# Fitting an antibody to a RelE/ParE family toxin

How does an antibody cover a surface where greasy side chains lie among both acids and bases? Burying hydrophobic groups is usually favorable, but a charge stripped of its water needs a partner. This site poses both demands across helices, strands and loops. It belongs to a type II toxin-antitoxin system RelE/ParE family toxin from Aurantimicrobium, and the sequence shown may be one domain of the protein.

Target sequence: MTTTIPWIFYVSEVGRPVVQREIEKLKLDRYELVVFERVLLRLEAQDSTWHDSTYLGREIWEARIRLINRQVRVLYSMELEERIHLALLAAVKKTQKVPQQWITLALARRSSWRSRMDERD

Starting antibody Fv: VH: EVKLEESGGGLVQAGGSMKLSCVASGFTFSKYVMNWVRQSPEKGLEWVAEINVNDPSAATHYAESVKGRFSISRDDSRSTVYLQMNNLRAEDTGIYYCTRSLRRNQPLMAYWGQGTSVTVSS VL: DIVLTQSPASLAVSPGQRATISCRPSESLLAGIIGYFNWFQQKPGQPPKLLIYARLILQSGVPARFTGSGSGTDFSLNIHPMEEDDIAMYFCQQYYNDISTFGGGTKLEIK

In silico complex, binder last:
Amino acid sequence: MTTTIPWIFYVSEVGRPVVQREIEKLKLDRYELVVFERVLLRLEAQDSTWHDSTYLGREIWEARIRLINRQVRVLYSMELEERIHLALLAAVKKTQKVPQQWITLALARRSSWRSRMDERD
Amino acid sequence: EVKLEESGGGLVQAGGSMKLSCVASGFTFSKYVMNWVRQSPEKGLEWVAEINVNDPSAATHYAESVKGRFSISRDDSRSTVYLQMNNLRAEDTGIYYCTRSLRRNQPLMAYWGQGTSVTVSS
Amino acid sequence: DIVLTQSPASLAVSPGQRATISCRPSESLLAGIIGYFNWFQQKPGQPPKLLIYARLILQSGVPARFTGSGSGTDFSLNIHPMEEDDIAMYFCQQYYNDISTFGGGTKLEIK
Repeated sequence: MTTTIPWIFYVSEVGRPVVQREIEKLKLDRYELVVFERVLLRLEAQDSTWHDSTYLGREIWEARIRLINRQVRVLYSMELEERIHLALLAAVKKTQKVPQQWITLALARRSSWRSRMDERD
Repeated sequence: EVKLEESGGGLVQAGGSMKLSCVASGFTFSKYVMNWVRQSPEKGLEWVAEINVNDPSAATHYAESVKGRFSISRDDSRSTVYLQMNNLRAEDTGIYYCTRSLRRNQPLMAYWGQGTSVTVSS
Repeated sequence: DIVLTQSPASLAVSPGQRATISCRPSESLLAGIIGYFNWFQQKPGQPPKLLIYARLILQSGVPARFTGSGSGTDFSLNIHPMEEDDIAMYFCQQYYNDISTFGGGTKLEIK
């Protein structure tokens, strides 16, 4: 049995891969992509340290990707039924605190995702 | 049970046109992203087009090989997705499948029809 | 466009042994983590059937002997133990930024 908790990235109500696009807009170079990927892989394997993630409250976590010249954050939730990390937002952190607007958006996206999971097929 | 049934395939001359249909049942059609995927011995599986849900109109996306020639559309009142194919070429020959995503508004091709065969003669 | 290169093109495996199929994207280190990287099985005369999505997650009804793995630009499908019912074509697929592409396929046979 695997103990891996894979990543799923939020798509909008109309199917847009908005978080993938947020990450693409960061224009990560090849080295930055390797660092980015390694942080996410450690979280998938549950082999992370406190350096890799921080709890932000309201069931939202931040994955902390420290690059040479900038700090990238991926806000995510742990979705217990699906056993996944749900990535809700990605951005460059330019201040010491995660902006409240990011947490508000992550919560709205999580609510939208969960409402779609609750609908009968 | 989710069911997808493609129709409208057949033999067509190069440069011609053809419209495929896929009738869906067993789910709330209007809430799902739909795709067309084709398959040939030479090229294998090849994604063709995607149509999102209406809000208020549906966004569409196309493979580069068909852009400008093919048009995907949906009629939610008839639970049907269409593929209008114009200026057909020999390389468009194959089996055309429609697919539904696993979950509402997800880009996963979890449910597939049996396909409809398209042959483009030169 | 991202090209997915599958290897081998054909593989023969004895029942009970391990089959390993590889898929390598041509670019984008993110294609496997932040996109959807999926595996399909196709038996003759049938449409493709989703086996694994998001690199690691088994689709409902798929036996546990199928596992997905990989990261970056190197992804694998493992079948262990191999059974006769597993004779099929196998395709990898990725979806990234509204665009989907498929690998060329791997034919799996009994040795």

All structures and effects on binding here come from computational prediction, not measurement. Antibody residues are labelled heavy or light and numbered sequentially along each chain. Each trial modifies the running best, which is initially the starting design.

## Trial 1

What happens with heavy Gln106 to Ala in CDR-H3 and light Arg55 to Glu in CDR-L2?

Result: A large predicted loss, and neither replacement is kept. Light Arg55 normally forms a salt bridge with target Glu44, while heavy Gln106 only grazes target Val11 and Trp113. The variant cannot be placed reliably, so its contacts are unknown. Setting one acid against another is a plausible cause, though the pair does not isolate it.

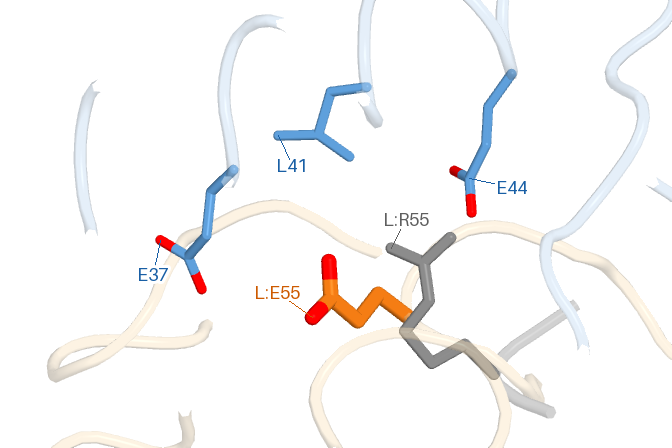
Light Arg55 to Glu, with the old side chain gray, the new one orange, and target Glu37, Leu41 and Glu44 blue. Only one of the repeated predictions is pictured each time, with dashes for its possible hydrogen bonds; some don't hold up in repeat predictions, and the text doesn't count them.

## Trial 2

How does heavy Asn105 to Glu in CDR-H3 fare alongside light Asp98 to Glu in CDR-L3?

Result: The pair is predicted to be neutral and is set aside. Heavy 105 trades contact with target Arg116 for Val11. Light 98 leaves target Pro17 but retains its salt bridge to Arg21, suggesting that either acid can serve there.

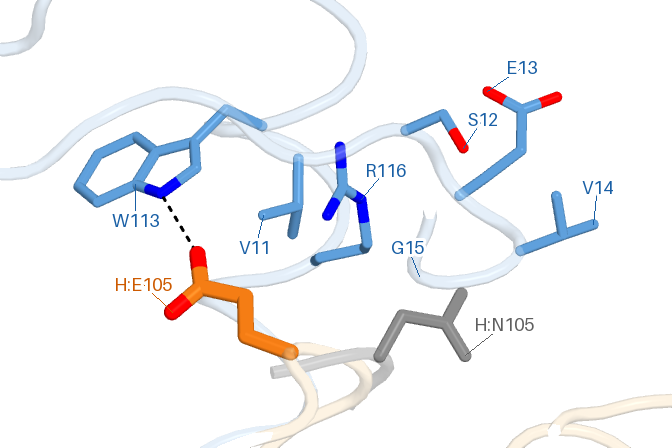
Heavy Asn105 to Glu, with target Val11 through Gly15, Trp113 and Arg116.

## Trial 3

What does enlarging a CDR-H1 ring, heavy Tyr32 to Trp, do?

Result: Predicted affinity is essentially unchanged, so Tyr stays. Tyr brushes target Asp121, and Trp brushes Glu119 and Arg120. Apparently neither ring is buried enough in this pose for size to matter.

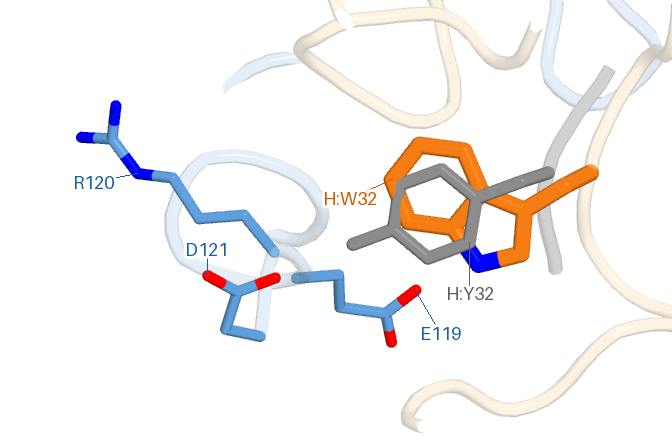
Heavy Tyr32 to Trp, with target Glu119, Arg120 and Asp121.

## Trial 4

What follows from light Ile57 to Trp in CDR-L2?

Result: The variant is predicted to bind far worse and is dropped. Ile rests against target Pro6, whereas Trp yields no trustworthy model of the complex. The indole may be too bulky for this spot, but there are no new contacts to confirm that.

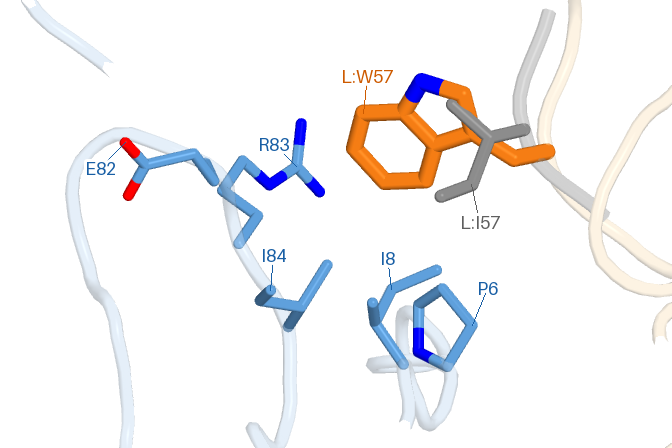
Light Ile57 to Trp, with target Pro6, Ile8, Glu82, Arg83 and Ile84.

## Trial 5

How do light Ile34 to Met in CDR-L1 and light Arg55 to His rank together?

Result: They rank lower, leaving the running best unchanged. Met keeps Ile's contacts with target Phe9 and Ile23 and the backbone hydrogen bond to Gln20, while swapping packing against Gln20 for Phe36. His replaces the salt bridge to target Glu44 with a hydrogen bond. Elsewhere, heavy Lys31 loses its salt bridge to target Glu119, and the light framework releases target Glu37 and Leu41. A short, mostly neutral His may be a poor substitute for Arg, but Met could also contribute.

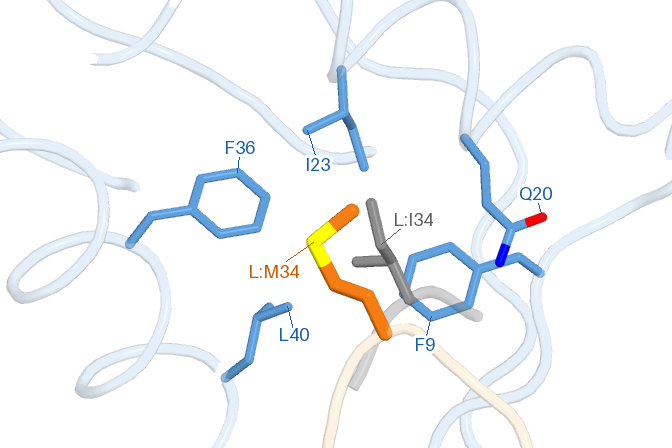
Light Ile34 to Met, with target Phe9, Gln20, Ile23, Phe36 and Leu40.

## Trial 6

What is the effect of light Tyr96 to Met in CDR-L3?

Result: It ranks about the same and is not adopted. Tyr lies against target Gln20, which Met scarcely reaches. A few other light-chain contacts also lapse, so this patch seems tolerant.

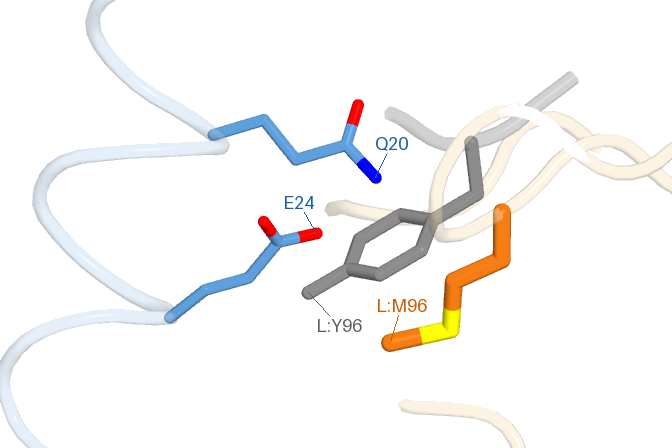
Light Tyr96 to Met, with target Gln20 and Glu24.

## Trial 7

What happens with light Ile34 to Ala alone?

Result: There is no clear predicted gain or loss, and Ile remains. Ala still touches target Phe9 but gives up Gln20 and Ile23. Light Leu30 takes over target Ile23 and light Tyr36 meets target Gln20, which may compensate, although light Asn97 loses its hydrogen bonds.

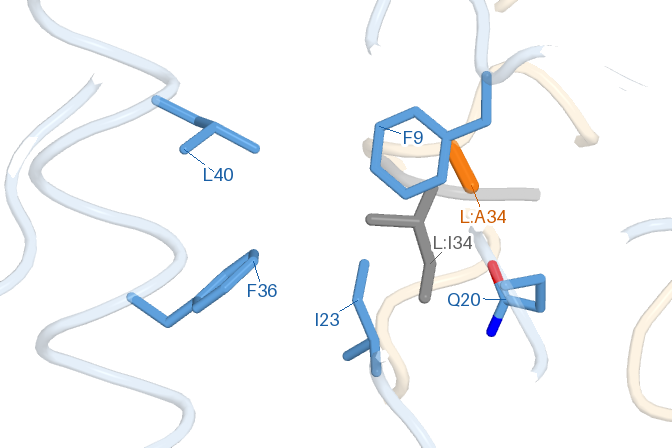
Light Ile34 to Ala, with target Phe9, Gln20, Ile23, Phe36 and Leu40.

## Trial 8

How does the design respond to heavy Phe27 to Leu in CDR-H1?

Result: The replacement is predicted to be neutral, so Phe is retained. Phe makes only glancing contact with target Asp121, and Leu has no lasting partner. In this pose the position seems to have little to lose.

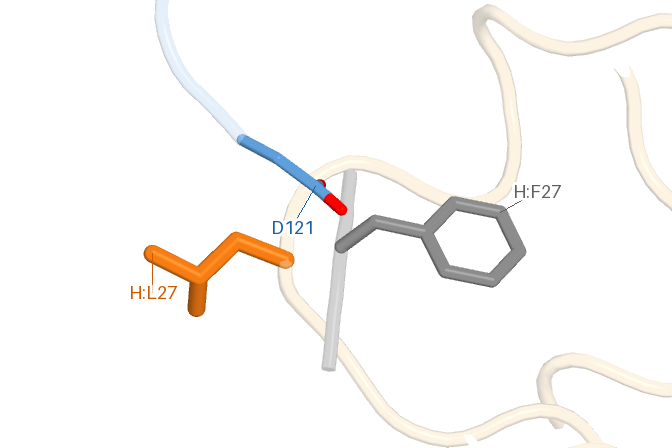
Heavy Phe27 to Leu, with target Asp121.

## Trial 9

What comes of light Arg55 to Ser combined with light Asp98 to Asn?

Result: Predicted affinity decreases sharply, and both are discarded. The original residues form salt bridges with target Glu44 and Arg21, respectively, and the variant has no dependable binding arrangement. Removing both charges probably explains the loss, but their shares cannot be separated.

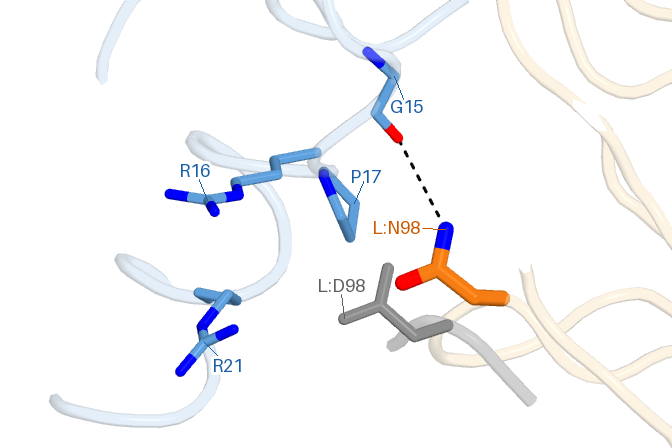
Light Asp98 to Asn, with target Gly15, Arg16, Pro17 and Arg21.

## Trial 10

How does heavy Asn105 to Ser fare with light Gly32 to Ser in CDR-L1?

Result: A large predicted gain, and both replacements enter the running best. Heavy 105 leaves target Arg116 and just reaches Val11. Light Ser32 skims target Glu37, where Gly had no stable contact.

These faint contacts hardly explain the gain, but the pose also shifts. Heavy Phe27 now lies against target Glu119, and heavy Thr28 hydrogen-bonds to it in place of the heavy Lys31 salt bridge. Heavy Arg103 leaves target Met117, and the charge of heavy Arg104 no longer crowds that of target Arg116. The benefit may come from this rearrangement, and neither serine can be credited alone.

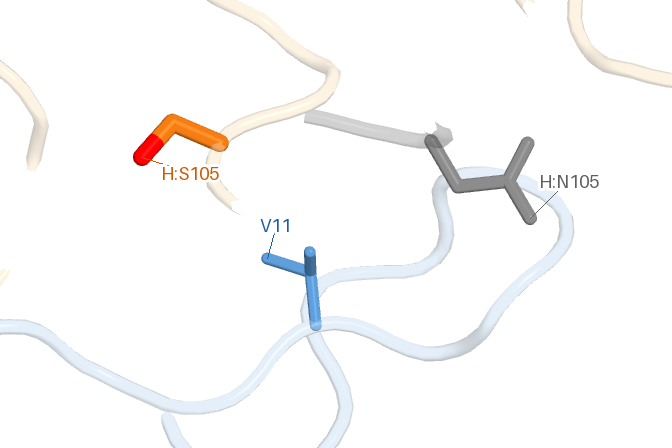
Heavy Asn105 to Ser near target Val11, with the old binder laid onto the new pose.

## Trial 11

What do heavy Leu102 to Ile in CDR-H3 and light Ser32 to Phe do together?

Result: They are predicted to be strongly deleterious and are not kept. Phe makes fuller contact than Ser, against target Glu37 and Leu41. However, heavy 102 loses target Asp118, and light Tyr96 loses target Glu24. Covering an acid with a nonpolar ring could be costly, as could branching closer to the backbone at heavy 102.

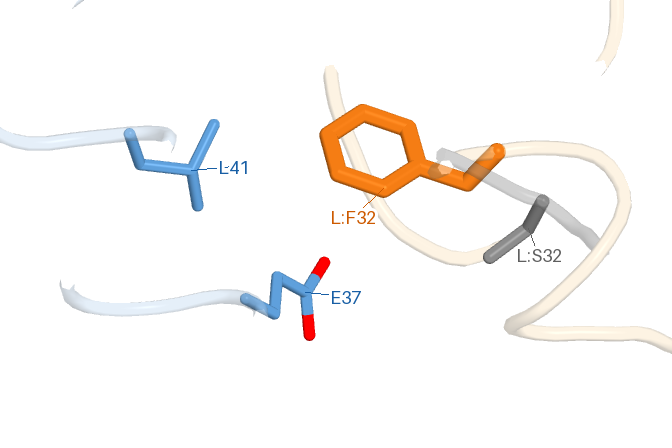
Light Ser32 to Phe, with target Glu37 and Leu41.

## Trial 12

Where does heavy Asp55 to Trp in CDR-H2 rank?

Result: It ranks far lower, so Asp stays. Both side chains touch target Val14, but the pose moves with Trp. Heavy Phe27 and Thr28 lose target Glu119, while CDR-H3 picks up target Glu13 and Met117. Accommodating the ring seems to cost more elsewhere than it returns.

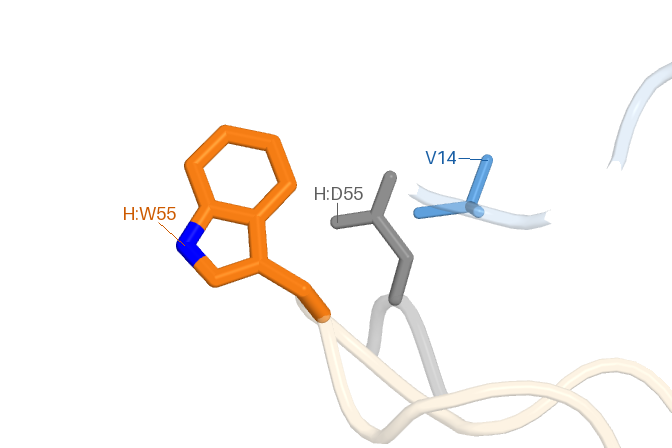
Heavy Asp55 to Trp, with target Val14.

## Trial 13

What is the effect of heavy Arg104 to Lys in CDR-H3?

Result: The variant is predicted to bind worse, and Arg is retained. Arg forms a salt bridge with target Glu82, hydrogen-bonds to the backbone of Trp113, Arg114 and Arg116, and lies against Trp113 and Arg116. Lys keeps only the packing against Arg116. Heavy Arg103 takes over target Glu82, but heavy Phe27 and Thr28 lose target Glu119. Charge alone appears insufficient, probably because an amine cannot reproduce guanidinium's broad array of hydrogen-bond donors.

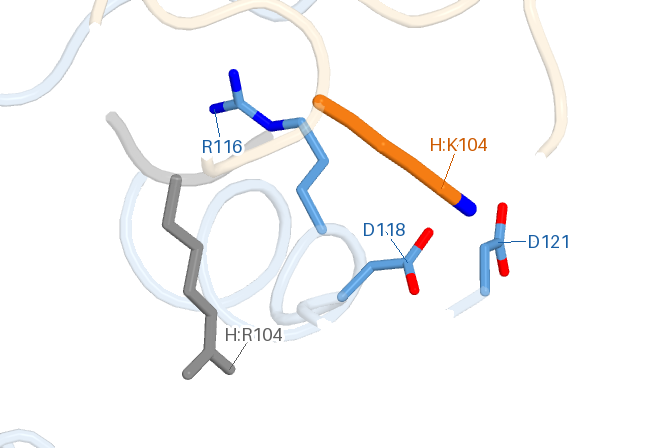
Heavy Arg104 to Lys near target Arg116, Asp118 and Asp121, with the old binder laid onto the new pose.

## Trial 14

What happens with light Ile34 to Val?

Result: Predicted affinity increases, and Val joins the running best. It preserves Ile's contacts with target Phe9, Ile23 and Phe36 and recovers the backbone hydrogen bond to Gln20 seen in the starting design. Heavy Gln106 also gains a hydrogen bond to the backbone of target Gly15. Val may let the loop settle while keeping packing that Ala gives up, although Ala and Met were tested in the earlier pose.

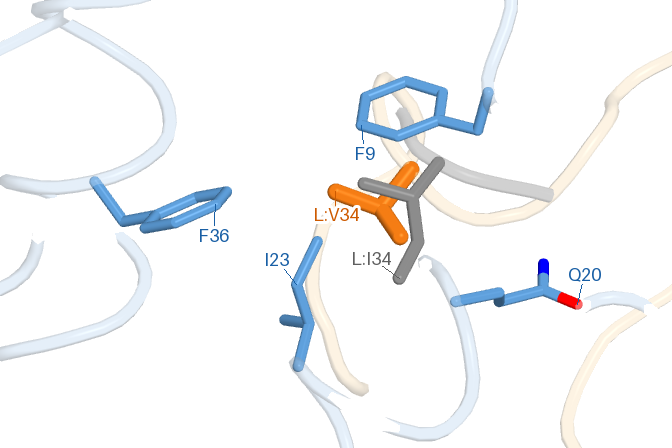
Light Ile34 to Val, with target Phe9, Gln20, Ile23 and Phe36.

## The resulting design

The overall best carries heavy Asn105 to Ser, light Gly32 to Ser and light Ile34 to Val. It is predicted to bind far better than the start, and its interface is modelled with confidence.

Final sequence: VH: EVKLEESGGGLVQAGGSMKLSCVASGFTFSKYVMNWVRQSPEKGLEWVAEINVNDPSAATHYAESVKGRFSISRDDSRSTVYLQMNNLRAEDTGIYYCTRSLRRSQPLMAYWGQGTSVTVSS VL: DIVLTQSPASLAVSPGQRATISCRPSESLLASIVGYFNWFQQKPGQPPKLLIYARLILQSGVPARFTGSGSGTDFSLNIHPMEEDDIAMYFCQQYYNDISTFGGGTKLEIK

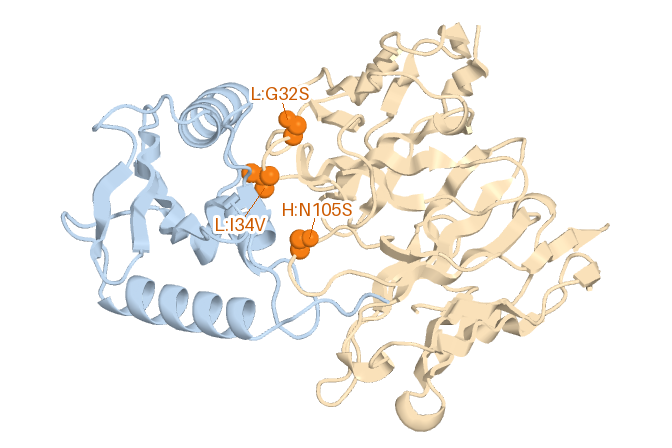
The final complex, with the target pale blue, the binder pale orange and side chains that differ from the start as orange spheres.

## What this target wants

On the light chain, the predictions favor compact hydrophobic side chains flanked by complementary charges. Light Val34 meets target Phe9, Ile23 and Phe36, light Ile57 covers target Pro6 and Ile8, and light Ile33, never varied, reaches target Leu40 and Leu41. Light Arg55 pairs with target Glu44, and an acid at light 98 with target Arg21. Every variant lacking light Arg55 ranks lower, though each carries a second replacement.

On the heavy chain, they favor Arg104 for target Glu82 and the backbone around Trp113, and a pose that brings heavy Phe27 and Thr28 to target Glu119. Serines at heavy 105 and light 32 are favored as a pair. In the final model, the former touches target Ile8 and the latter hydrogen-bonds to target Glu37.

The predictions disfavor Trp at light 57 or heavy 55 and Lys at heavy 104. On the weaker evidence of paired replacements, they also discourage removing the light-chain salt bridges or combining light Phe32 with heavy Ile102.